# Fitting a nanobody to a histidine triad protein

The site on this histidine triad (HIT) protein from Methanoculleus poses a mixed chemical problem. A helical face sets greasy side chains among charged ones, while neighboring strands and loops offer backbone groups for hydrogen bonding. A binder must cover the nonpolar surface without stranding polar atoms away from water.

Target sequence: MFGSPHLMFGARLRTNRPGHLLIIPYRHVADFFDATDAELAALLALVREAKTLLDDRFHPDGYNIGVNVRKAAGQTVMHLHLHVIPRYAGDVKDPRGGVRGAVPEKRVY

Starting nanobody: EVQLVESGGGLVQPGGSLRLSCAASDYSSSILGLGWYRQAPGKGREFVAAIFRSGKTYYADSVKGRFTISRDNSKNTVYLQMNSLRAEDTAVYYCAAAAITDSWSDYWGQGTQVTVSS

Here is the predicted structure of the unmutated complex.
Amino acid sequence: MFGSPHLMFGARLRTNRPGHLLIIPYRHVADFFDATDAELAALLALVREAKTLLDDRFHPDGYNIGVNVRKAAGQTVMHLHLHVIPRYAGDVKDPRGGVRGAVPEKRVY
Amino acid sequence: EVQLVESGGGLVQPGGSLRLSCAASDYSSSILGLGWYRQAPGKGREFVAAIFRSGKTYYADSVKGRFTISRDNSKNTVYLQMNSLRAEDTAVYYCAAAAITDSWSDYWGQGTQVTVSS
């Protein structure tokens, strides 16, 4: 679809973590930085909508939100995936660092 | 699986009005949003309007002030009220859903034709 924004995204629950969603744009775009402004706005709107649904169904205590961009950051499927990862008190021993845990030596400073 | 059925298309004169309906299957707890796209002959699909679970709405610039999206929360049905129709609004209108499922299938209706002609 040439030049048109894609505002509808799919979301999928992962079975190994309650309420873990993957939000994926309709258009095949691999790199988060190649998404259009309209797509980024829609993506962020869907994150907020997903939060209200996840709060209702799973009652998480917090969230991690992130995207793996390119191989060096662990992207394995070359289609943009935004992760919404609900967190629960006590789900890990030491949650400090959050997304910084992508580089384990820099998780806590 | 989400199934979407559009209705309400037809032939209308410039300046006229139509109301489109999109009925979704009984996945209300899994639907994050519903919206409309349109495809004119020889062109790609373009975004028209969306309404999210929260009730927040979004419109393409080309339809702002003329089209209104709304929904019936009890039926997972959205409506597109199209006023002040123009020839350039002629297209097949598709309903689409953003839903939480165990698959990555796109959720689109079959489309309903809107023709604006004198």

All structures and outcomes here were computed, with changes in binding taken from a model's assessment of each interface rather than from experiment. Numbering is sequential along each chain, not by an antibody scheme. Residues belong to the binder unless attributed to the target.

The starting design, the first lead, met the helical face with its CDR1 and CDR2 loops, the strands with CDR3, and the target's N-terminal loop with its framework.

## 1. L32A, S54G and A96D

L32A, S54G and A96D were predicted to impair binding. In CDR1, Leu32 had rested against target Leu46, Glu49 and Leu53; in CDR2, Ser54 had hydrogen-bonded to target Glu49. Trimming both plausibly removed support, while the CDR3 edit put a charge near target Met8. The variant could not be placed reliably, so its contacts were unknown.

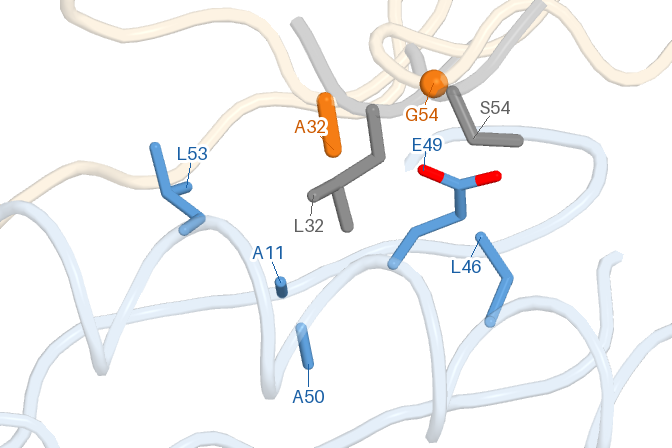
L32A and S54G near target Leu46, Glu49 and Leu53, with old side chains gray, new ones orange and target residues blue. Here and below, any dashes link polar atoms that lie close in one sampled model; some don't hold up in repeat predictions, and the text doesn't count them.

## 2. G35N, D102N and W104T

G35N, D102N and W104T: no predicted change in binding, so the lead stayed. In CDR3, Thr104 traded tryptophan's packing on target Gly10 and Ile24 for a backbone hydrogen bond to target Arg12, while Thr101 lost its bond to target Ala11. Neither asparagine made a firm contact. Gains and losses may have cancelled.

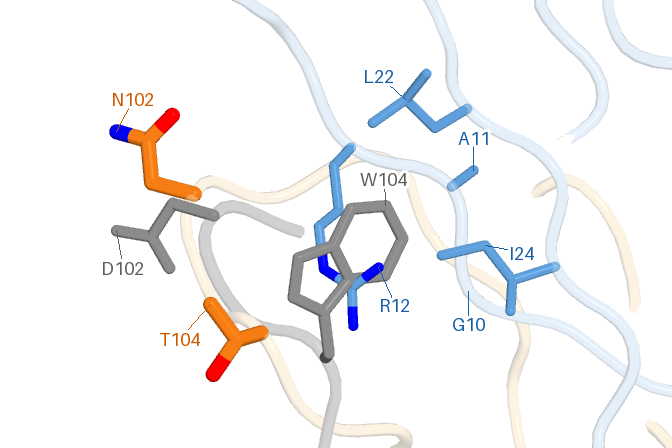
W104T and D102N beside target Gly10, Arg12 and Ile24.

## 3. S29F and L34H

It would seem that S29F and L34H in CDR1 left predicted affinity where it was. Phe29 leaned on target Arg57, which serine had only grazed, and position 34 remained out of contact. However, Leu32 slipped off target Leu46 and Arg53 lost its backbone bond to target Glu49. The edits were dropped.

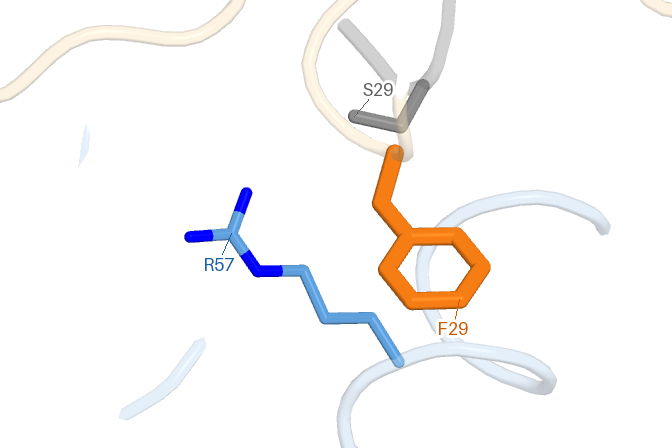
S29F beside target Arg57.

## 4. S29F, T101Y and D106G

S29F, T101Y and D106G probably made no difference to modelled binding, and were not kept. Phe29 covered target Leu53 and Arg57. In CDR3, Tyr101 touched target Gly10 and retained the bond to target Ala11, which needs only main-chain atoms. Against this, Gly106 gave up target Tyr26, and Leu32 left target Glu49.

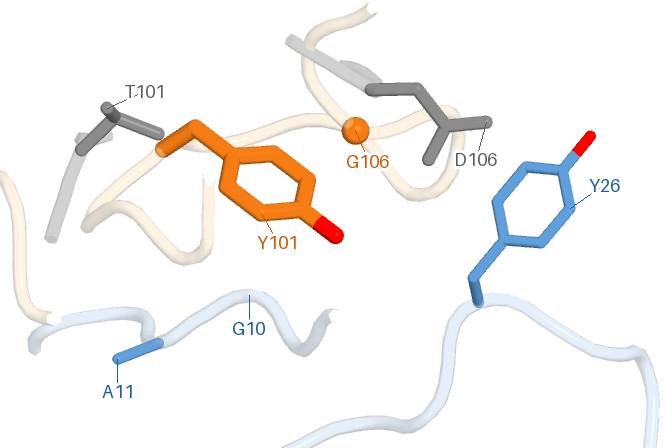
T101Y and D106G with target Gly10, Ala11 and Tyr26.

## 5. I100V, D102Y and S105T

I100V, D102Y and S105T in CDR3: a better predicted binder, and the new lead. Asp102 had merely brushed target Arg12, whereas tyrosine's broad ring lay against target Leu13, Arg14 and Thr15, the likeliest source of the gain. Val100 kept isoleucine's contacts with target Leu13, Leu21 and Leu53, and Thr105 made none. Thr101's backbone bond moved from target Ala11 to Leu13.

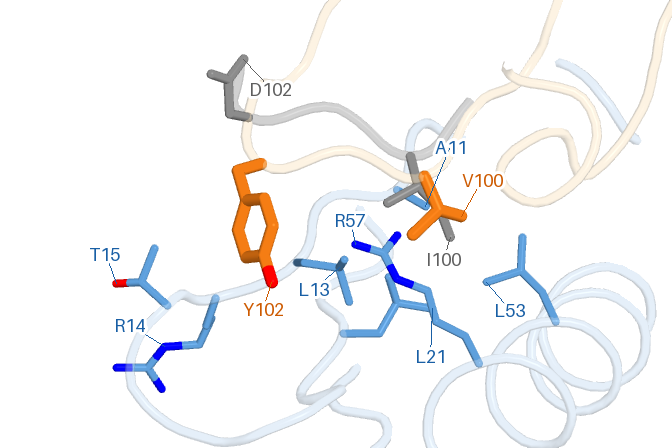
I100V and D102Y among target Leu13, Arg14, Thr15, Leu21 and Leu53.

## 6. S30D, F52I and V100I

It would seem that S30D, F52I and V100I left predicted affinity far below the current lead's, with no dependable pose. Ser30 in CDR1 had hardly touched the target, and isoleucine had fitted at position 100 before. Suspicion therefore fell on losing CDR2's Phe52, whose flat ring had covered target Leu46 and Glu49.

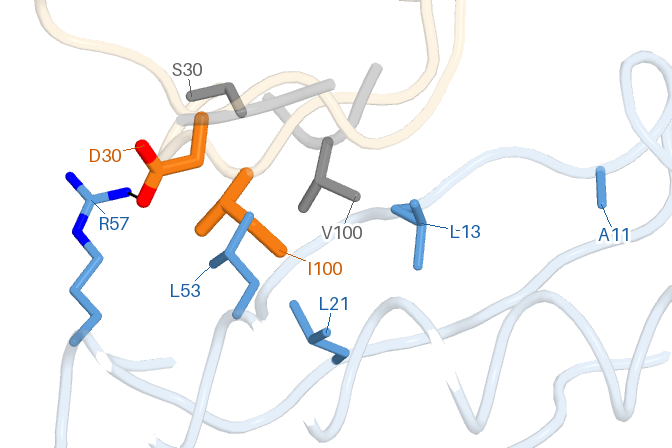
V100I and S30D near target Leu13, Leu21, Leu53 and Arg57.

## 7. S54W, A99I and T101H

S54W, A99I and T101H were predicted to impair binding severely, and the model found no convincing arrangement. Tryptophan replaced the small hydroxyl-bearing residue at target Glu49 with a bulky ring. The two CDR3 edits also added bulk beside the target strand, so crowding in either place was possible.

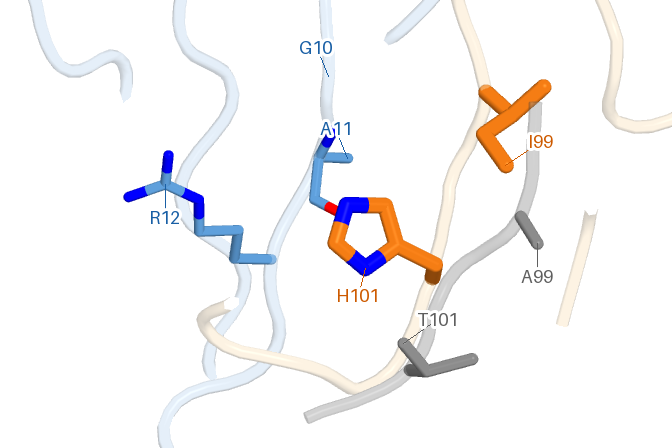
T101H and A99I near target Gly10, Ala11 and Arg12.

## 8. S54G, T101L and S103I

S54G, T101L and S103I: a much worse predicted binder, again without a trustworthy pose. Glycine has no side chain to offer target Glu49. In CDR3, two small polar residues along the target strand became greasy, though their share of the loss could not be separated.

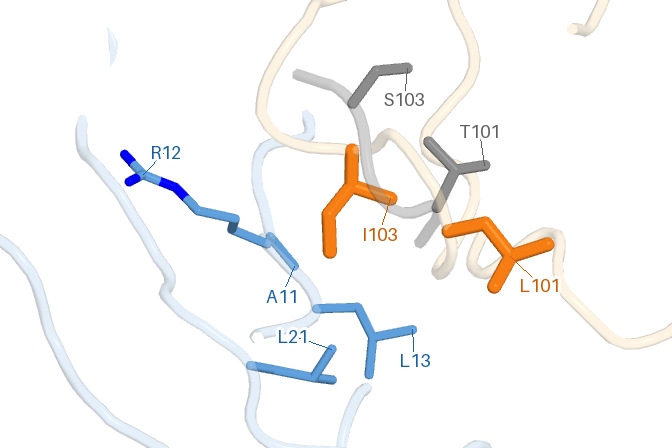
T101L and S103I beside target Ala11, Arg12 and Leu13.

## 9. A50I, S54T and T101V

It would seem that A50I, S54T and T101V lowered predicted affinity. In CDR2, Ile50 reached target Phe9, and Thr54 touched target Thr52 while keeping only one of serine's bonds to target Glu49. Val101 added a backbone bond to target Thr15. But the binder shifted, parting Leu32 from target Leu46 and Tyr102 from target Arg14. The new contacts apparently did not repay the old.

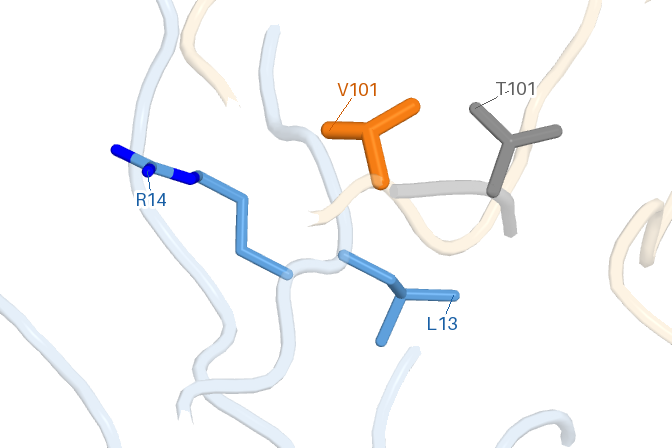
T101V beside target Leu13 and Arg14.

## 10. L32M, S54V and S103N

L32M, S54V and S103N were expected to weaken binding greatly, and the placement was uncertain. Valine cannot donate a side-chain hydrogen bond to target Glu49, and flexible methionine may have fitted the helix less well than Leu32. Ser103 had made only glancing contacts.

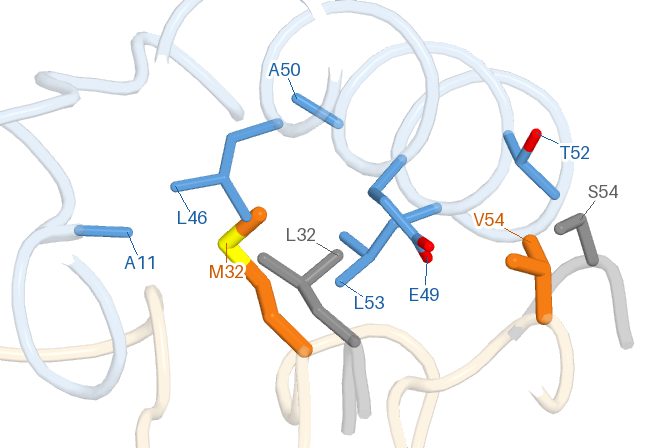
L32M and S54V near target Leu46, Glu49 and Leu53.

## 11. S30D, Y58W and A98L

S30D, Y58W and A98L: a better predicted binder, which became the lead. Asp30 turned a faint contact into a salt bridge with target Arg57. In CDR2, Trp58 lay over target Ala41, Ala42 and Ala45, whose small side chains leave room for a ring; tyrosine had touched target His6. In CDR3, Leu98 reached target Phe9, Gly10, Ala11 and Leu46, which alanine had not. Any of the three could have contributed.

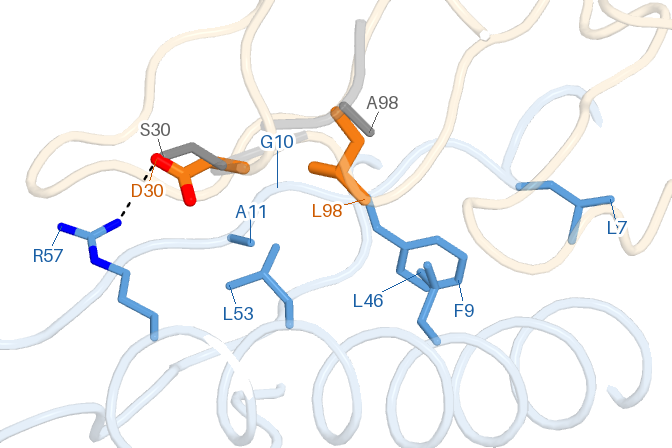
A98L and S30D with target Phe9, Ala11, Leu46 and Arg57.

## 12. L32F, S54N and Y102F

It would seem that L32F, S54N and Y102F left predicted affinity much lower, and no credible pose emerged. The edits enlarged the residue against the helix, lengthened the partner of target Glu49 and removed the hydroxyl from Tyr102. Chemical resemblance did not preserve the fit, though the culprit was unclear.

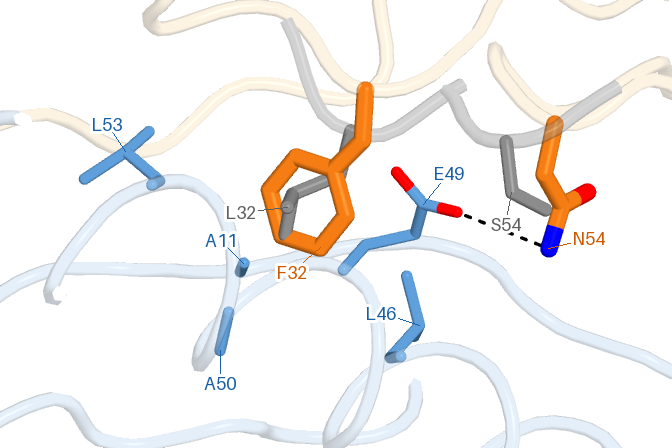
L32F and S54N near target Leu46, Glu49 and Leu53.

## 13. F52Y, R53H and L98E

F52Y, R53H and L98E probably impaired modelled binding. In CDR2, Tyr52 lost the contact with target Ala45, and His53 replaced arginine's salt bridge to target Asp56 with a hydrogen bond. Glu98 bonded to the backbone of target Ala11 but abandoned leucine's packing, plausibly a poor trade in nonpolar surroundings. The pose shifted too.

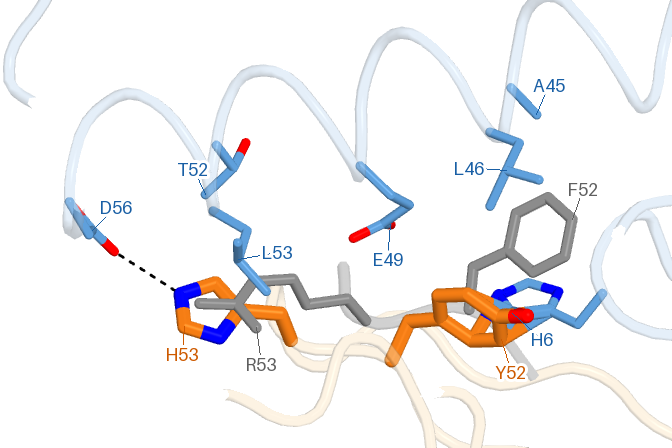
F52Y and R53H with target Ala45, Leu46, Glu49 and Asp56.

## 14. G33M and A99R

G33M and A99R: a better predicted binder, carried forward as the lead. The contacts did not explain this. Position 33 in CDR1 still had no steady partner, Arg99 in CDR3 only skimmed target Ala11 as alanine had, and Asp30's salt bridge disappeared. An effect on loop shape was conceivable.

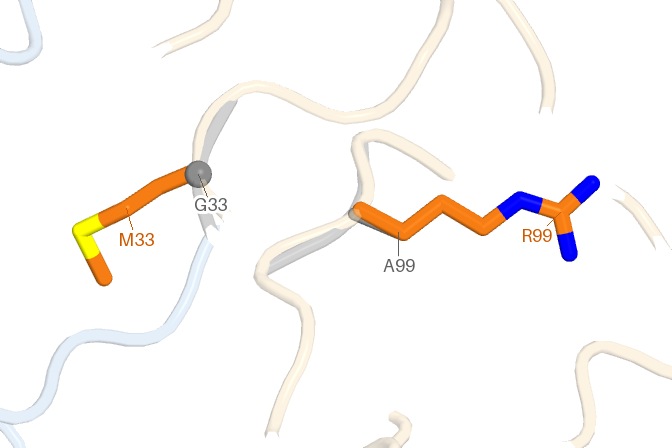
A99R and G33M, with no target residue close enough to be drawn.

## 15. L98V, T101S and W104V

It would seem that L98V, T101S and W104V raised predicted affinity, and the variant took the lead. All three CDR3 residues shrank. Val98 touched just target Met8 and Phe9, and Val104 kept only target Arg12 from tryptophan's wide footprint. Yet Ser101 made backbone bonds to both target Ala11 and Leu13, Asp30's salt bridge returned, and framework Arg45 met target Pro5. A slimmer loop may have seated better along the strand.

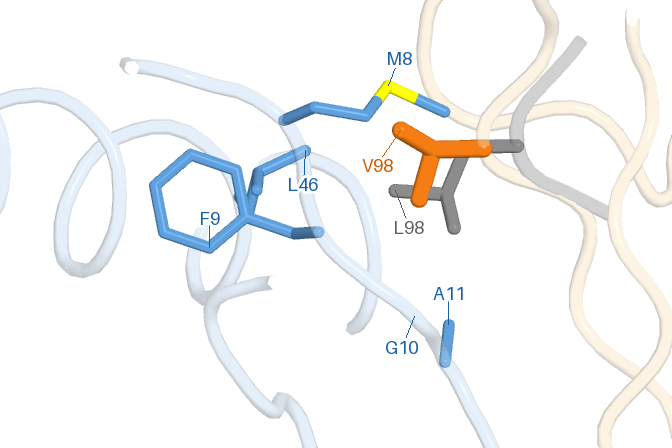
L98V beside target Met8, Phe9, Ala11 and Leu46.

## 16. L32F, R53H and R99M

L32F, R53H and R99M were predicted to impair binding sharply. Phe32 added a contact with target Leu13, but His53 lost the salt bridge to target Asp56 and the bonds to target Glu49 and Thr52. Met99 had no steady partner. The binder moved, pulling framework Tyr37 off target Leu7 and Met8, so local edits appeared to cost distant contacts.

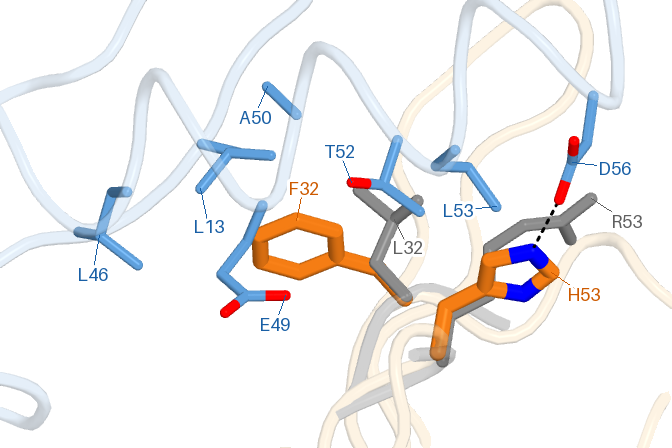
L32F and R53H near target Leu13, Glu49 and Asp56, with the old binder laid onto the new pose.

## 17. S29Y, R53K and Y102Q

S29Y, R53K and Y102Q: a far worse predicted binder. Lys53 kept the positive charge but none of arginine's polar bonds, suggesting that the reach and multiple donors of the guanidinium group mattered. Gln102 only grazed target Thr15, forfeiting the ring's packing, and Tyr29 added nothing over serine.

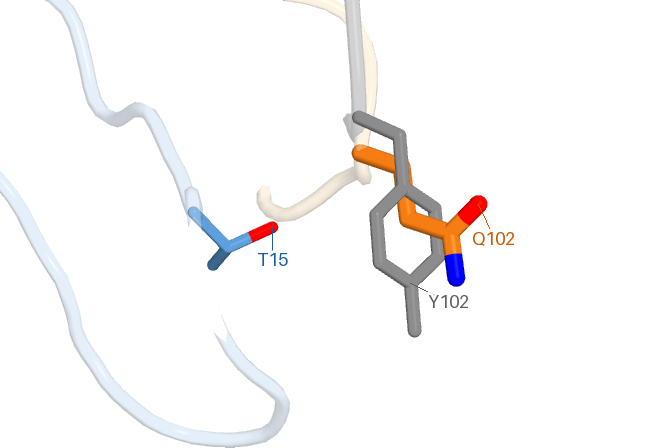
Y102Q beside target Thr15, with the old binder laid onto the new pose.

## What this target wants from a binder

The best design was variant 15, predicted to bind far better than the start, with a confidently modelled interface. It carried S30D, G33M, Y58W, A98V, A99R, I100V, T101S, D102Y, W104V and S105T.

Final sequence: EVQLVESGGGLVQPGGSLRLSCAASDYSSDILMLGWYRQAPGKGREFVAAIFRSGKTWYADSVKGRFTISRDNSKNTVYLQMNSLRAEDTAVYYCAAVRVSYSVTDYWGQGTQVTVSS

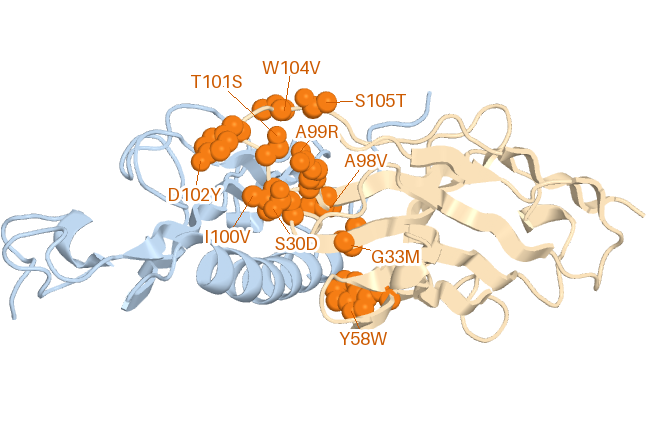
The whole final complex, with the target pale blue, the binder pale orange and side chains that differ from the start as orange spheres.

No edit was tested alone, so these preferences are inferred. On the helical face, the predictions favor Leu32 and Phe52 over target Leu46 and Glu49, Ser54 bonded to that glutamate, and Arg53 paired with target Asp56. Every variant that altered one of these four fared worse. Around them, the predictions favor an acid at position 30 for target Arg57 and a broad ring at 58 for the target's alanine patch.

Along the strands, they favor compact nonpolar residues at 98, 100 and 104, a small residue at 101 with its backbone paired to the target's, and tyrosine at 102. Framework Tyr37, Arg45, Phe47 and Trp108 cover the target's N-terminal loop.

The predictions argue against placing charge at position 98, substituting lookalikes for Ser54 or Arg53, and adding contacts at the price of moving the binder off its established ones.